# Fitting a minibinder to a PD(D/E)XK endonuclease domain

An exposed beta sheet poses an awkward chemical problem. Greasy side chains lie among charged ones, and the strand edges offer backbone groups that water already satisfies. A binder has to cover the nonpolar parts while compensating any polar group it takes out of water. Here the site is a set of strands and adjoining loops on a PD(D/E)XK endonuclease domain-containing protein from Terriglobales, and the binder is a helical miniprotein of 86 residues.

Target sequence: MAPMKNQGLSTAVKSTGIKDRGHQTQWAAQFAVASELCKRGYEVAFTSGHTTPVADLMVVSPIAKKMFLVDVKGLYRKNPWLINRKLQREDLYYVLAYVPQNEPNQFFIMTQQQTMQLIQDNLNKRSKADDYRVTGFAFNVASPYSVSPYGEWKTLPK

Starting binder: SRDLEEELYELAYELNKRSSSSSSSSGFSERSARRILRLLLKLLKKYKSSRARRLRRRAKRVLRSGDIDVVEVFIAAARFFRFASS

Every structure and binding outcome below was computed, and none was measured. In each round a script made changes to the best design so far, called the template. Changes always refer to the binder, and target residues are marked as such.

## Round 1: R2F/E10W

The binder received two aromatic residues on helix 1, where R2 had grazed target H50 and E10 had no regular partner. Its predicted grip was thereby greatly loosened.

The variant could not be placed reliably on the target, so there were no new contacts to read. Trading surface charges for large rings may have been costly, but neither change was tested alone. The starting design remained the template.

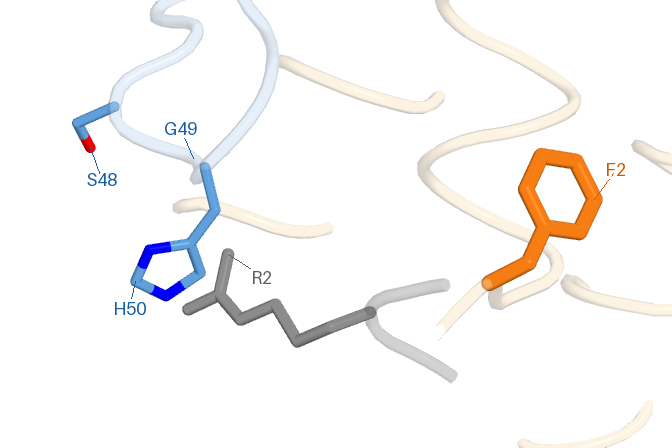
R2F, laid onto the earlier pose near target S48, G49 and H50, with the old side chain in gray, the new one in orange and target residues in blue. Dashes in these pictures mark polar contacts in a single prediction; some don't hold up in repeat predictions, and the text doesn't count them.

## Round 2: S20E/R79K

S20 on helix 1 had brushed target K66, while R79 on helix 4 formed a salt bridge with target E43. In the model, S20E/R79K appeared to leave the binder far worse at binding.

No dependable complex emerged, and the pair was dropped. Lysine keeps the positive charge but lacks arginine's reach and its broad hydrogen-bonding head, which the bridge may have needed.

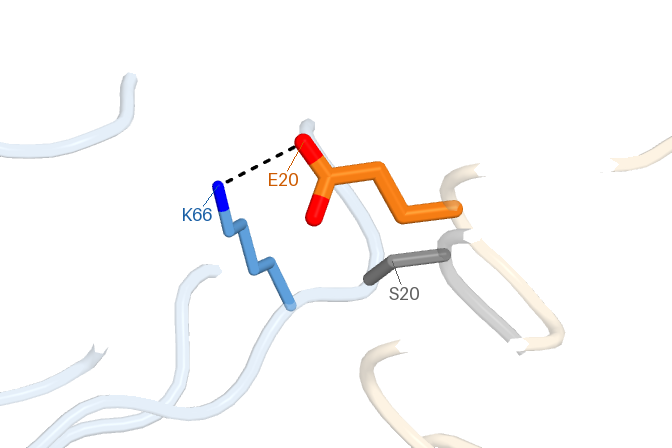
S20E beside target K66.

## Round 3: E6K/R79K

The same replacement of the bridging R79 came with a charge reversal at E6, which lightly touched target H50 and T51. After E6K/R79K, the binder was predicted to show a large loss in affinity.

Again its position was uncertain, and the template stayed. As the change common to both rounds, R79K was the natural suspect, although its companions could each have done harm.

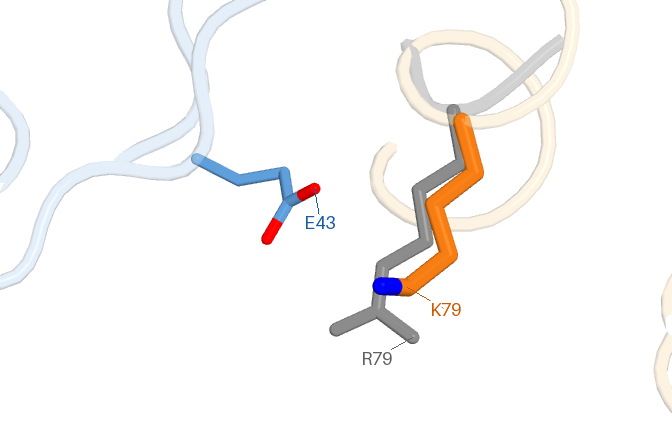
R79K beside target E43.

## Round 4: R2I/E10Y

This round put isoleucine in place of R2, at the fringe of target H50, and tyrosine in place of the unpartnered E10. Computationally, the binder carrying R2I/E10Y bound very unfavorably compared with the template.

It found no convincing docking position and was discarded. Two different uncharged pairs had now fared badly here, a result that the sparse contacts of the original residues did not explain.

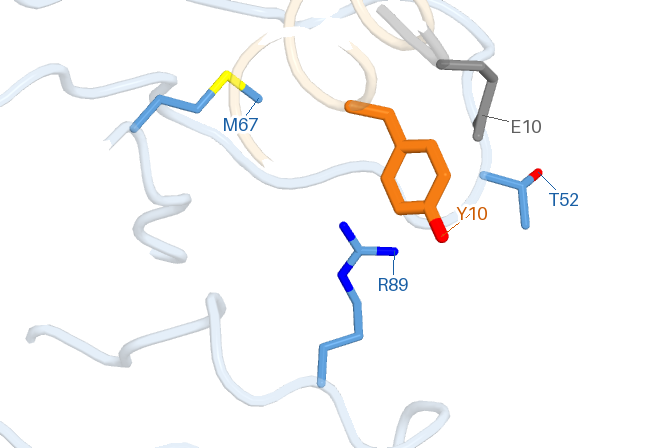
E10Y, overlaid on the earlier pose, with target T52, M67 and R89.

## Round 5: Y13F/A77V

Y13 on helix 1 had rested against target loop residues R89 and D91, and A77 on helix 4 just reached target M58. The binder was altered by Y13F/A77V, and its modelled grip tightened.

F13 lay against target M67, F68 and L69, while V77 still only skimmed target M58. Binder Y9 also picked up target P53, and binder F74 reached target K65. Losing the hydroxyl plausibly let the ring at 13 settle on a greasier patch, though the valine may have contributed. Both changes entered the template.

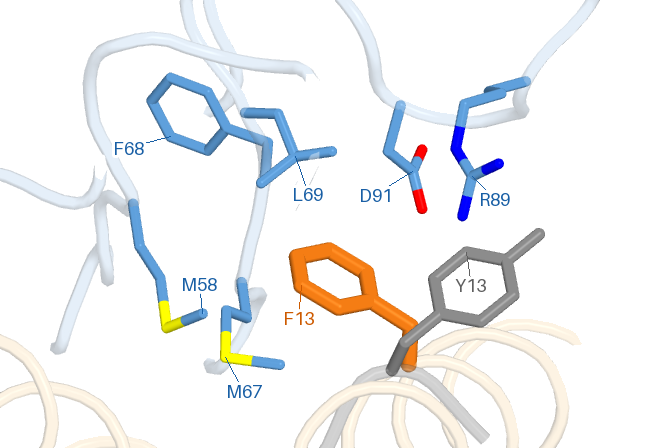
Y13F with target M58, M67, F68, L69, R89 and D91.

## Round 6: E10R/K17R

In the new template, E10 made glancing contact with target R89, and K17 with target E90. In the model, E10R/K17R appeared to leave the binder better at binding.

The contacts did not account for this. R10 had no lasting partner, and R17 sat near the like charge of target R89. Binder Y9 also left target L69, and binder S20 lost a hydrogen bond to target K66. Both arginines were carried forward.

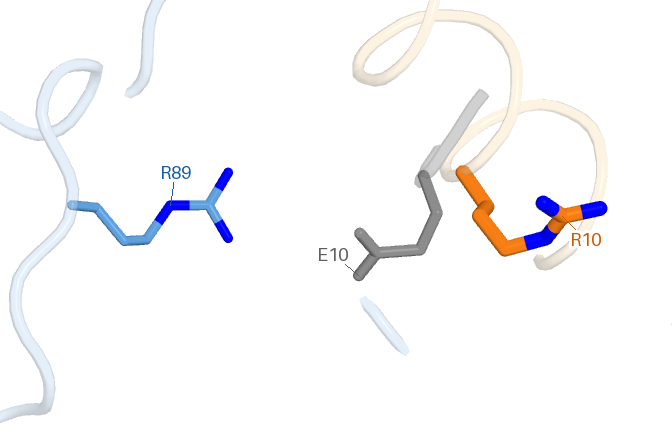
E10R near target R89.

## Round 7: F74L/V77A

Both changes shrank side chains on helix 4. F74 had spread across target V60, K65, K66 and M67, and V77 by now leaned on target M58. After F74L/V77A, the expected affinity fell steeply.

L74 held only target M67, and A77 had no consistent contact, although binder F13 gained target D91. Leucine probably could not cover the sheet as a broad ring did, and the smaller residue at 77 may have added to the loss. Neither was kept.

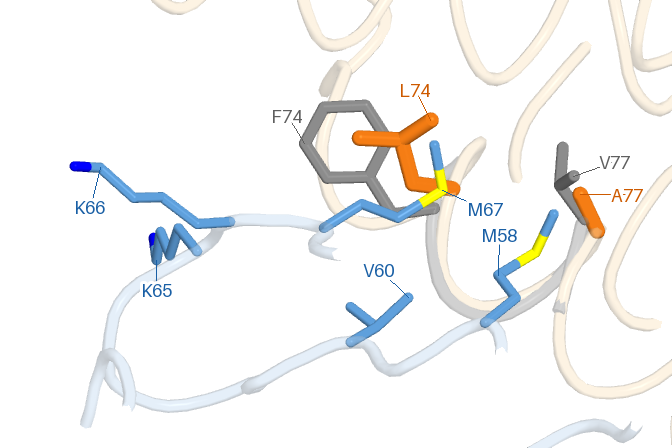
F74L and V77A with target M58, V60, K65, K66 and M67.

## Round 8: D69N/A78N

D69, in a binder loop, had been just within reach of target K65, and A78 sat lightly over target A45, M58 and V60. Computationally, the D69N/A78N binder bound far less favorably than the template.

It had no trustworthy placement and was set aside. A larger, polar side chain at 78 would plausibly crowd a nonpolar patch that offers an amide few partners. Removing the negative charge near target K65 could also have mattered.

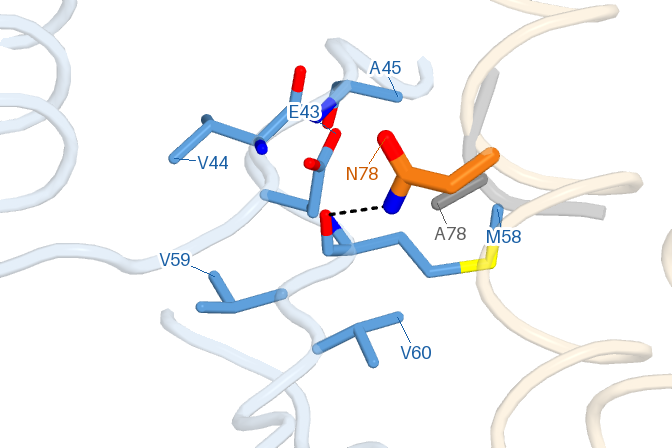
A78N among target residues including A45, M58 and V60.

## Round 9: A12D/R79Y

The binder was altered at A12, which grazed target M67, and at R79, the salt-bridge partner of target E43. Its predicted hold was thereby much weakened.

No well-defined complex remained, and the template was unchanged. Either change offered a reasonable explanation: aspartate put a charge beside a methionine, and tyrosine could not supply the positive half of an ion pair.

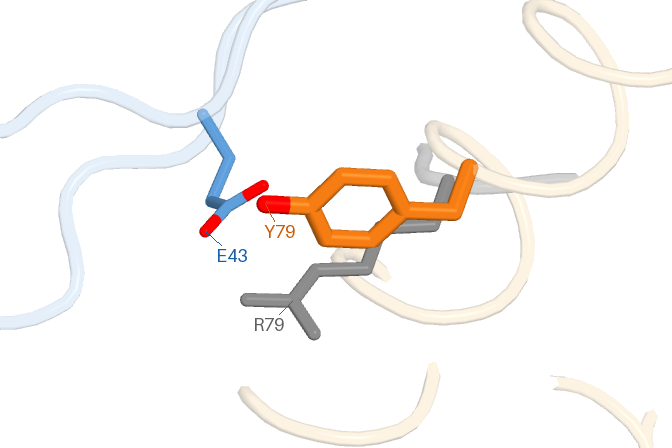
R79Y, superimposed on the earlier pose, beside target E43.

## Round 10: D69E

A single change lengthened the loop aspartate that brushed target K65. In the model, D69E appeared to make the binder better at engaging the target.

E69 still touched that lysine only faintly. The extra methylene might have eased the approach of opposite charges or suited the loop better, but the contacts showed no clear cause. The gain did belong to this change alone, and it joined the template.

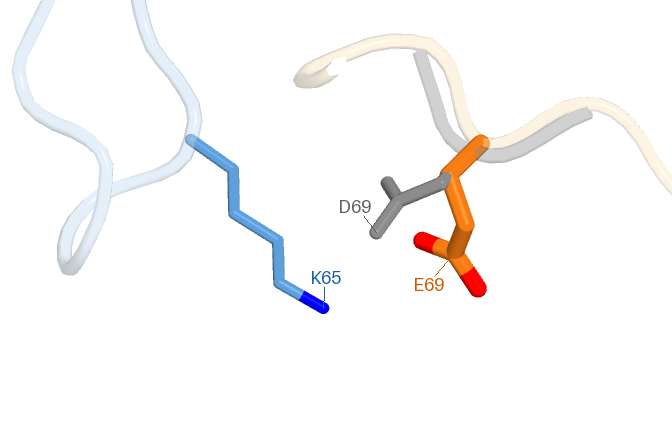
D69E near target K65.

## Round 11: Y9L/A12V

Y9 had been lying against target T51, M58 and L69, with A12 at the margin of target M67. After Y9L/A12V, the binder was predicted to show roughly the template's affinity.

L9 met target H50, T52, P53 and M58, and V12 pressed on target M67. Binder E6 gained contact with target H50 and a hydrogen bond to the backbone of target T51, while binder F13 exchanged target F68 for P53. Gains and losses seem to have cancelled, suggesting that position 9 did not require a ring. The template was retained.

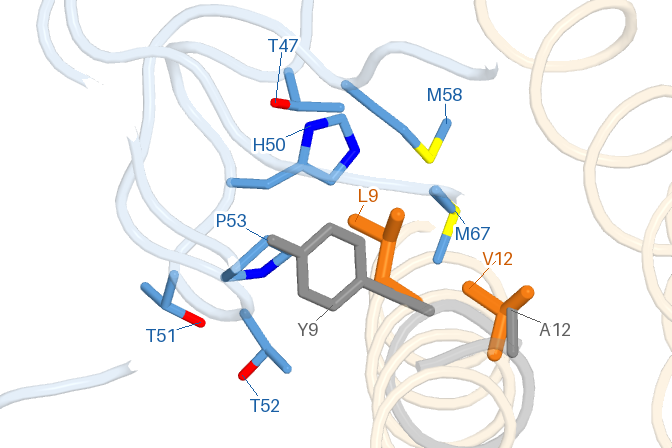
Y9L and A12V with target residues including H50, T51, P53, M58 and M67.

## Round 12: E5Q/Y9E

E5 had hydrogen-bonded to target H50, and Y9 still covered target T51, M58 and L69. Computationally, the binder carrying E5Q/Y9E bound favorably compared with the template.

Q5 made no persistent contact. E9 hydrogen-bonded to both the backbone and the side chain of target S48 and also lay against target T51 and M58. Nearby, binder E6 gained target H50 and binder F81 moved from target H50 to S48, while binder V77 and R82 lost their packing on target M58 and A45, respectively.

Glutamate probably suited this boundary between strand and loop, with its carbon stem beside methionine and its carboxylate accepting hydrogen bonds. Its share could not be separated from that of E5Q, and both were adopted.

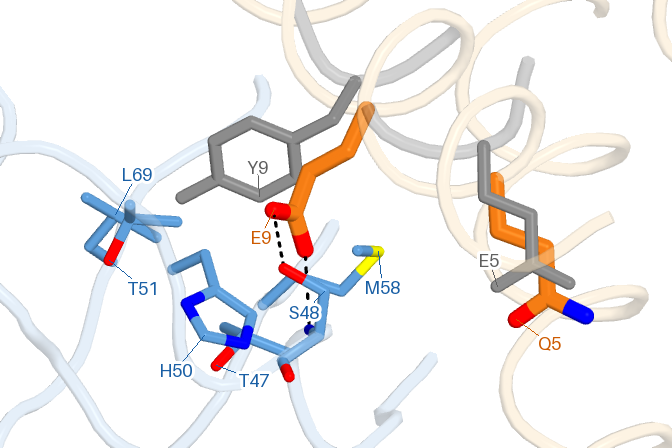
Y9E and E5Q with target T47, S48, H50, T51, M58 and L69.

## Round 13: E6M/A12I

Hydrophobic replacements went in at E6, which rested on target H50, and A12, now seated on target M67. The binder's computed grip was thereby sharply loosened.

M6 kept target H50, but I12 met target M58 and the whole binder shifted. Binder E9 lost target M58, and binder F13 lost target F68. Valine had been tolerated at 12 in an earlier template, so isoleucine may have exceeded the available room, though E6M could share the blame. The pair was rejected.

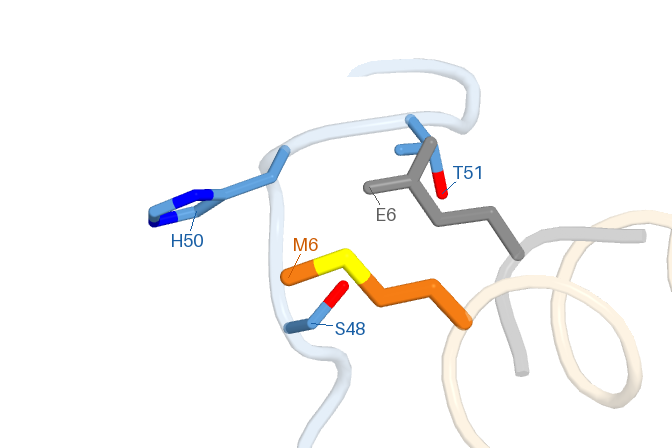
E6M near target S48, H50 and T51.

## Round 14: E9D/I75V

Each change removed one carbon. E9 had been hydrogen-bonded to target S48, and I75 lay against target E43 and P62. In the model, E9D/I75V appeared to leave the binder much worse at binding.

Its placement became unreliable, and the template stood. Aspartate may have been too short to reach the serine while also covering the nearby methionine, and valine may have thinned the packing under helix 4.

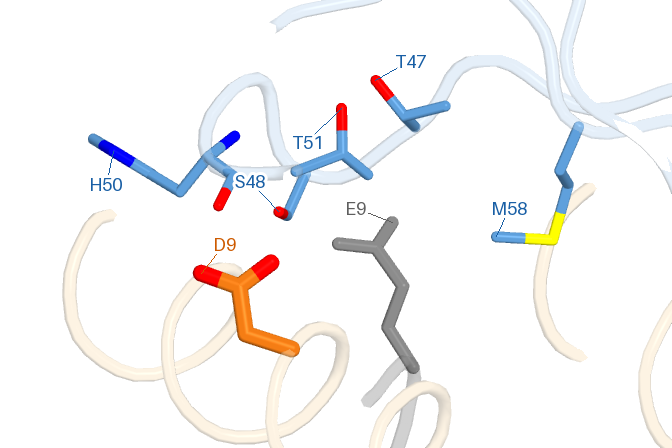
E9D, laid onto the earlier pose, with target T47, S48, H50, T51 and M58.

## Round 15: F74Y/F81N

On helix 4, F74 had covered target V60, K66 and M67, and F81 covered target T47, S48 and M58. After F74Y/F81N, the binder showed a large drop in predicted affinity.

Y74 kept the same neighbors, but N81 only skimmed target A45, F46 and M58. The binder moved, drawing its E9 off target T51 and M58 and its A12 off target M67. This pointed toward the lost ring at 81, without clearing the added hydroxyl at 74. Both phenylalanines stayed.

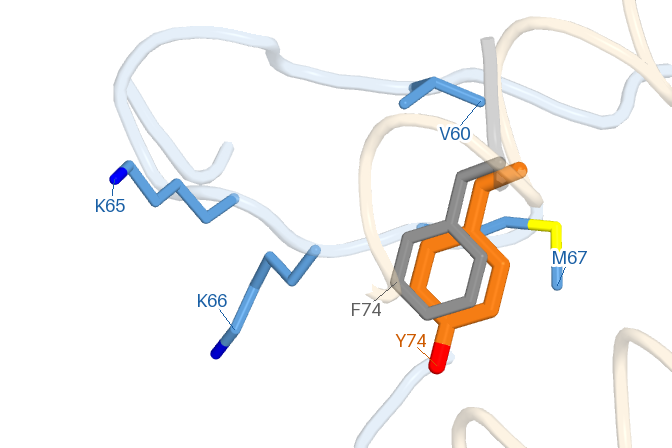
F74Y with target V60, K65, K66 and M67.

## Round 16: N16R/F81E

N16 had nestled against target M67 and hydrogen-bonded to its backbone, while F81 lay over target T47, S48 and M58. Computationally, the N16R/F81E binder compared very poorly with the template.

No credible bound arrangement was found, and neither change was kept. Arginine was probably too long to reproduce the backbone hydrogen bond, and glutamate, like asparagine before it, removed a broad nonpolar surface at 81.

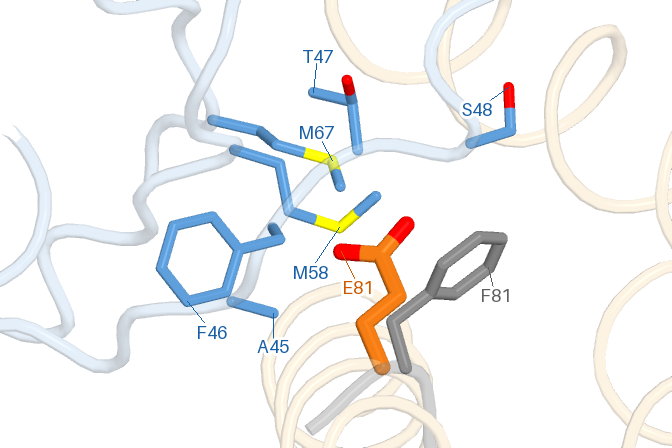
F81E, overlaid on the earlier pose, with target residues including T47, S48 and M58.

## Round 17: L11A/E30Q

The binder was altered at L11 on helix 1 and E30 on helix 2, neither of which regularly touched the target. Its predicted grip stayed about as it was.

The new residues were equally uninvolved, which probably explained the tolerance, although binder I75 lost contact with target P62. The template was left unchanged.

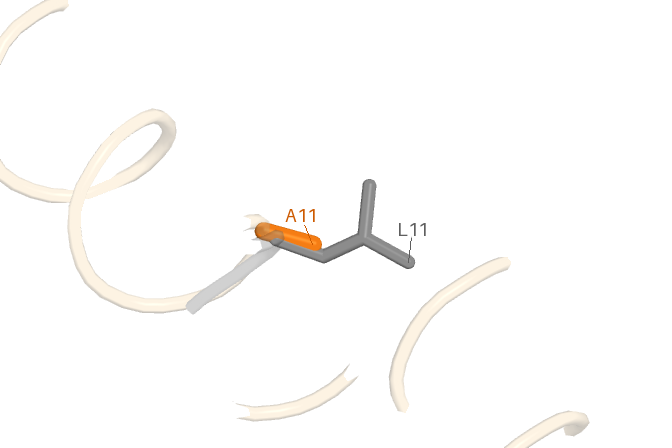
L11A, with no target residue close enough to be drawn.

## The resulting design: E5Q/Y9E/E10R/Y13F/K17R/D69E/A77V

The best design overall was the template established in round 12, combining the changes from rounds 5, 6, 10 and 12. It was predicted to bind far better than the start, with a confidently modelled interface.

Final binder: SRDLQEELERLAFELNRRSSSSSSSSGFSERSARRILRLLLKLLKKYKSSRARRLRRRAKRVLRSGDIEVVEVFIAVARFFRFASS

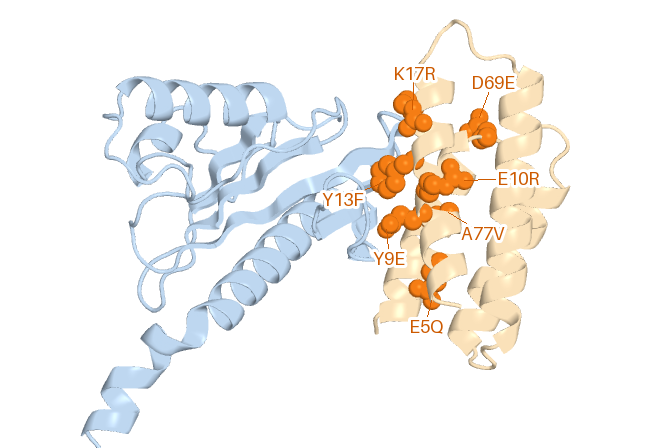
The whole final complex, with the target in pale blue, the binder in pale orange and side chains that differ from the start as orange spheres.

## What this target wants from a binder

The predictions favored two helices covering the target's nonpolar patch of M58, V60, M67 and L69, with phenylalanines at binder positions 13, 74 and 81. Binder V71 and I75 extended the packing toward target K65 and P62. Small nonpolar residues seemed to suit positions 12 and 78.

Around that center, they favored polar groups with the appropriate reach. Binder E9 hydrogen-bonded to target S48, and binder N16 to the backbone of target M67. Binder R79 and R82 both formed salt bridges with target E43, and the latter also bonded to the backbone of target V44. Glutamate was preferred to aspartate at loop position 69.

The predictions disfavored designs that gave up the rings at 74 or 81, replaced R79 even with lysine, or shortened E9 and I75 together. The same held for aspartate or isoleucine at 12, asparagine at 78, and bulky uncharged pairs at 2 and 10. Because nearly all changes came in pairs, these preferences are firmer for the combinations than for any single residue.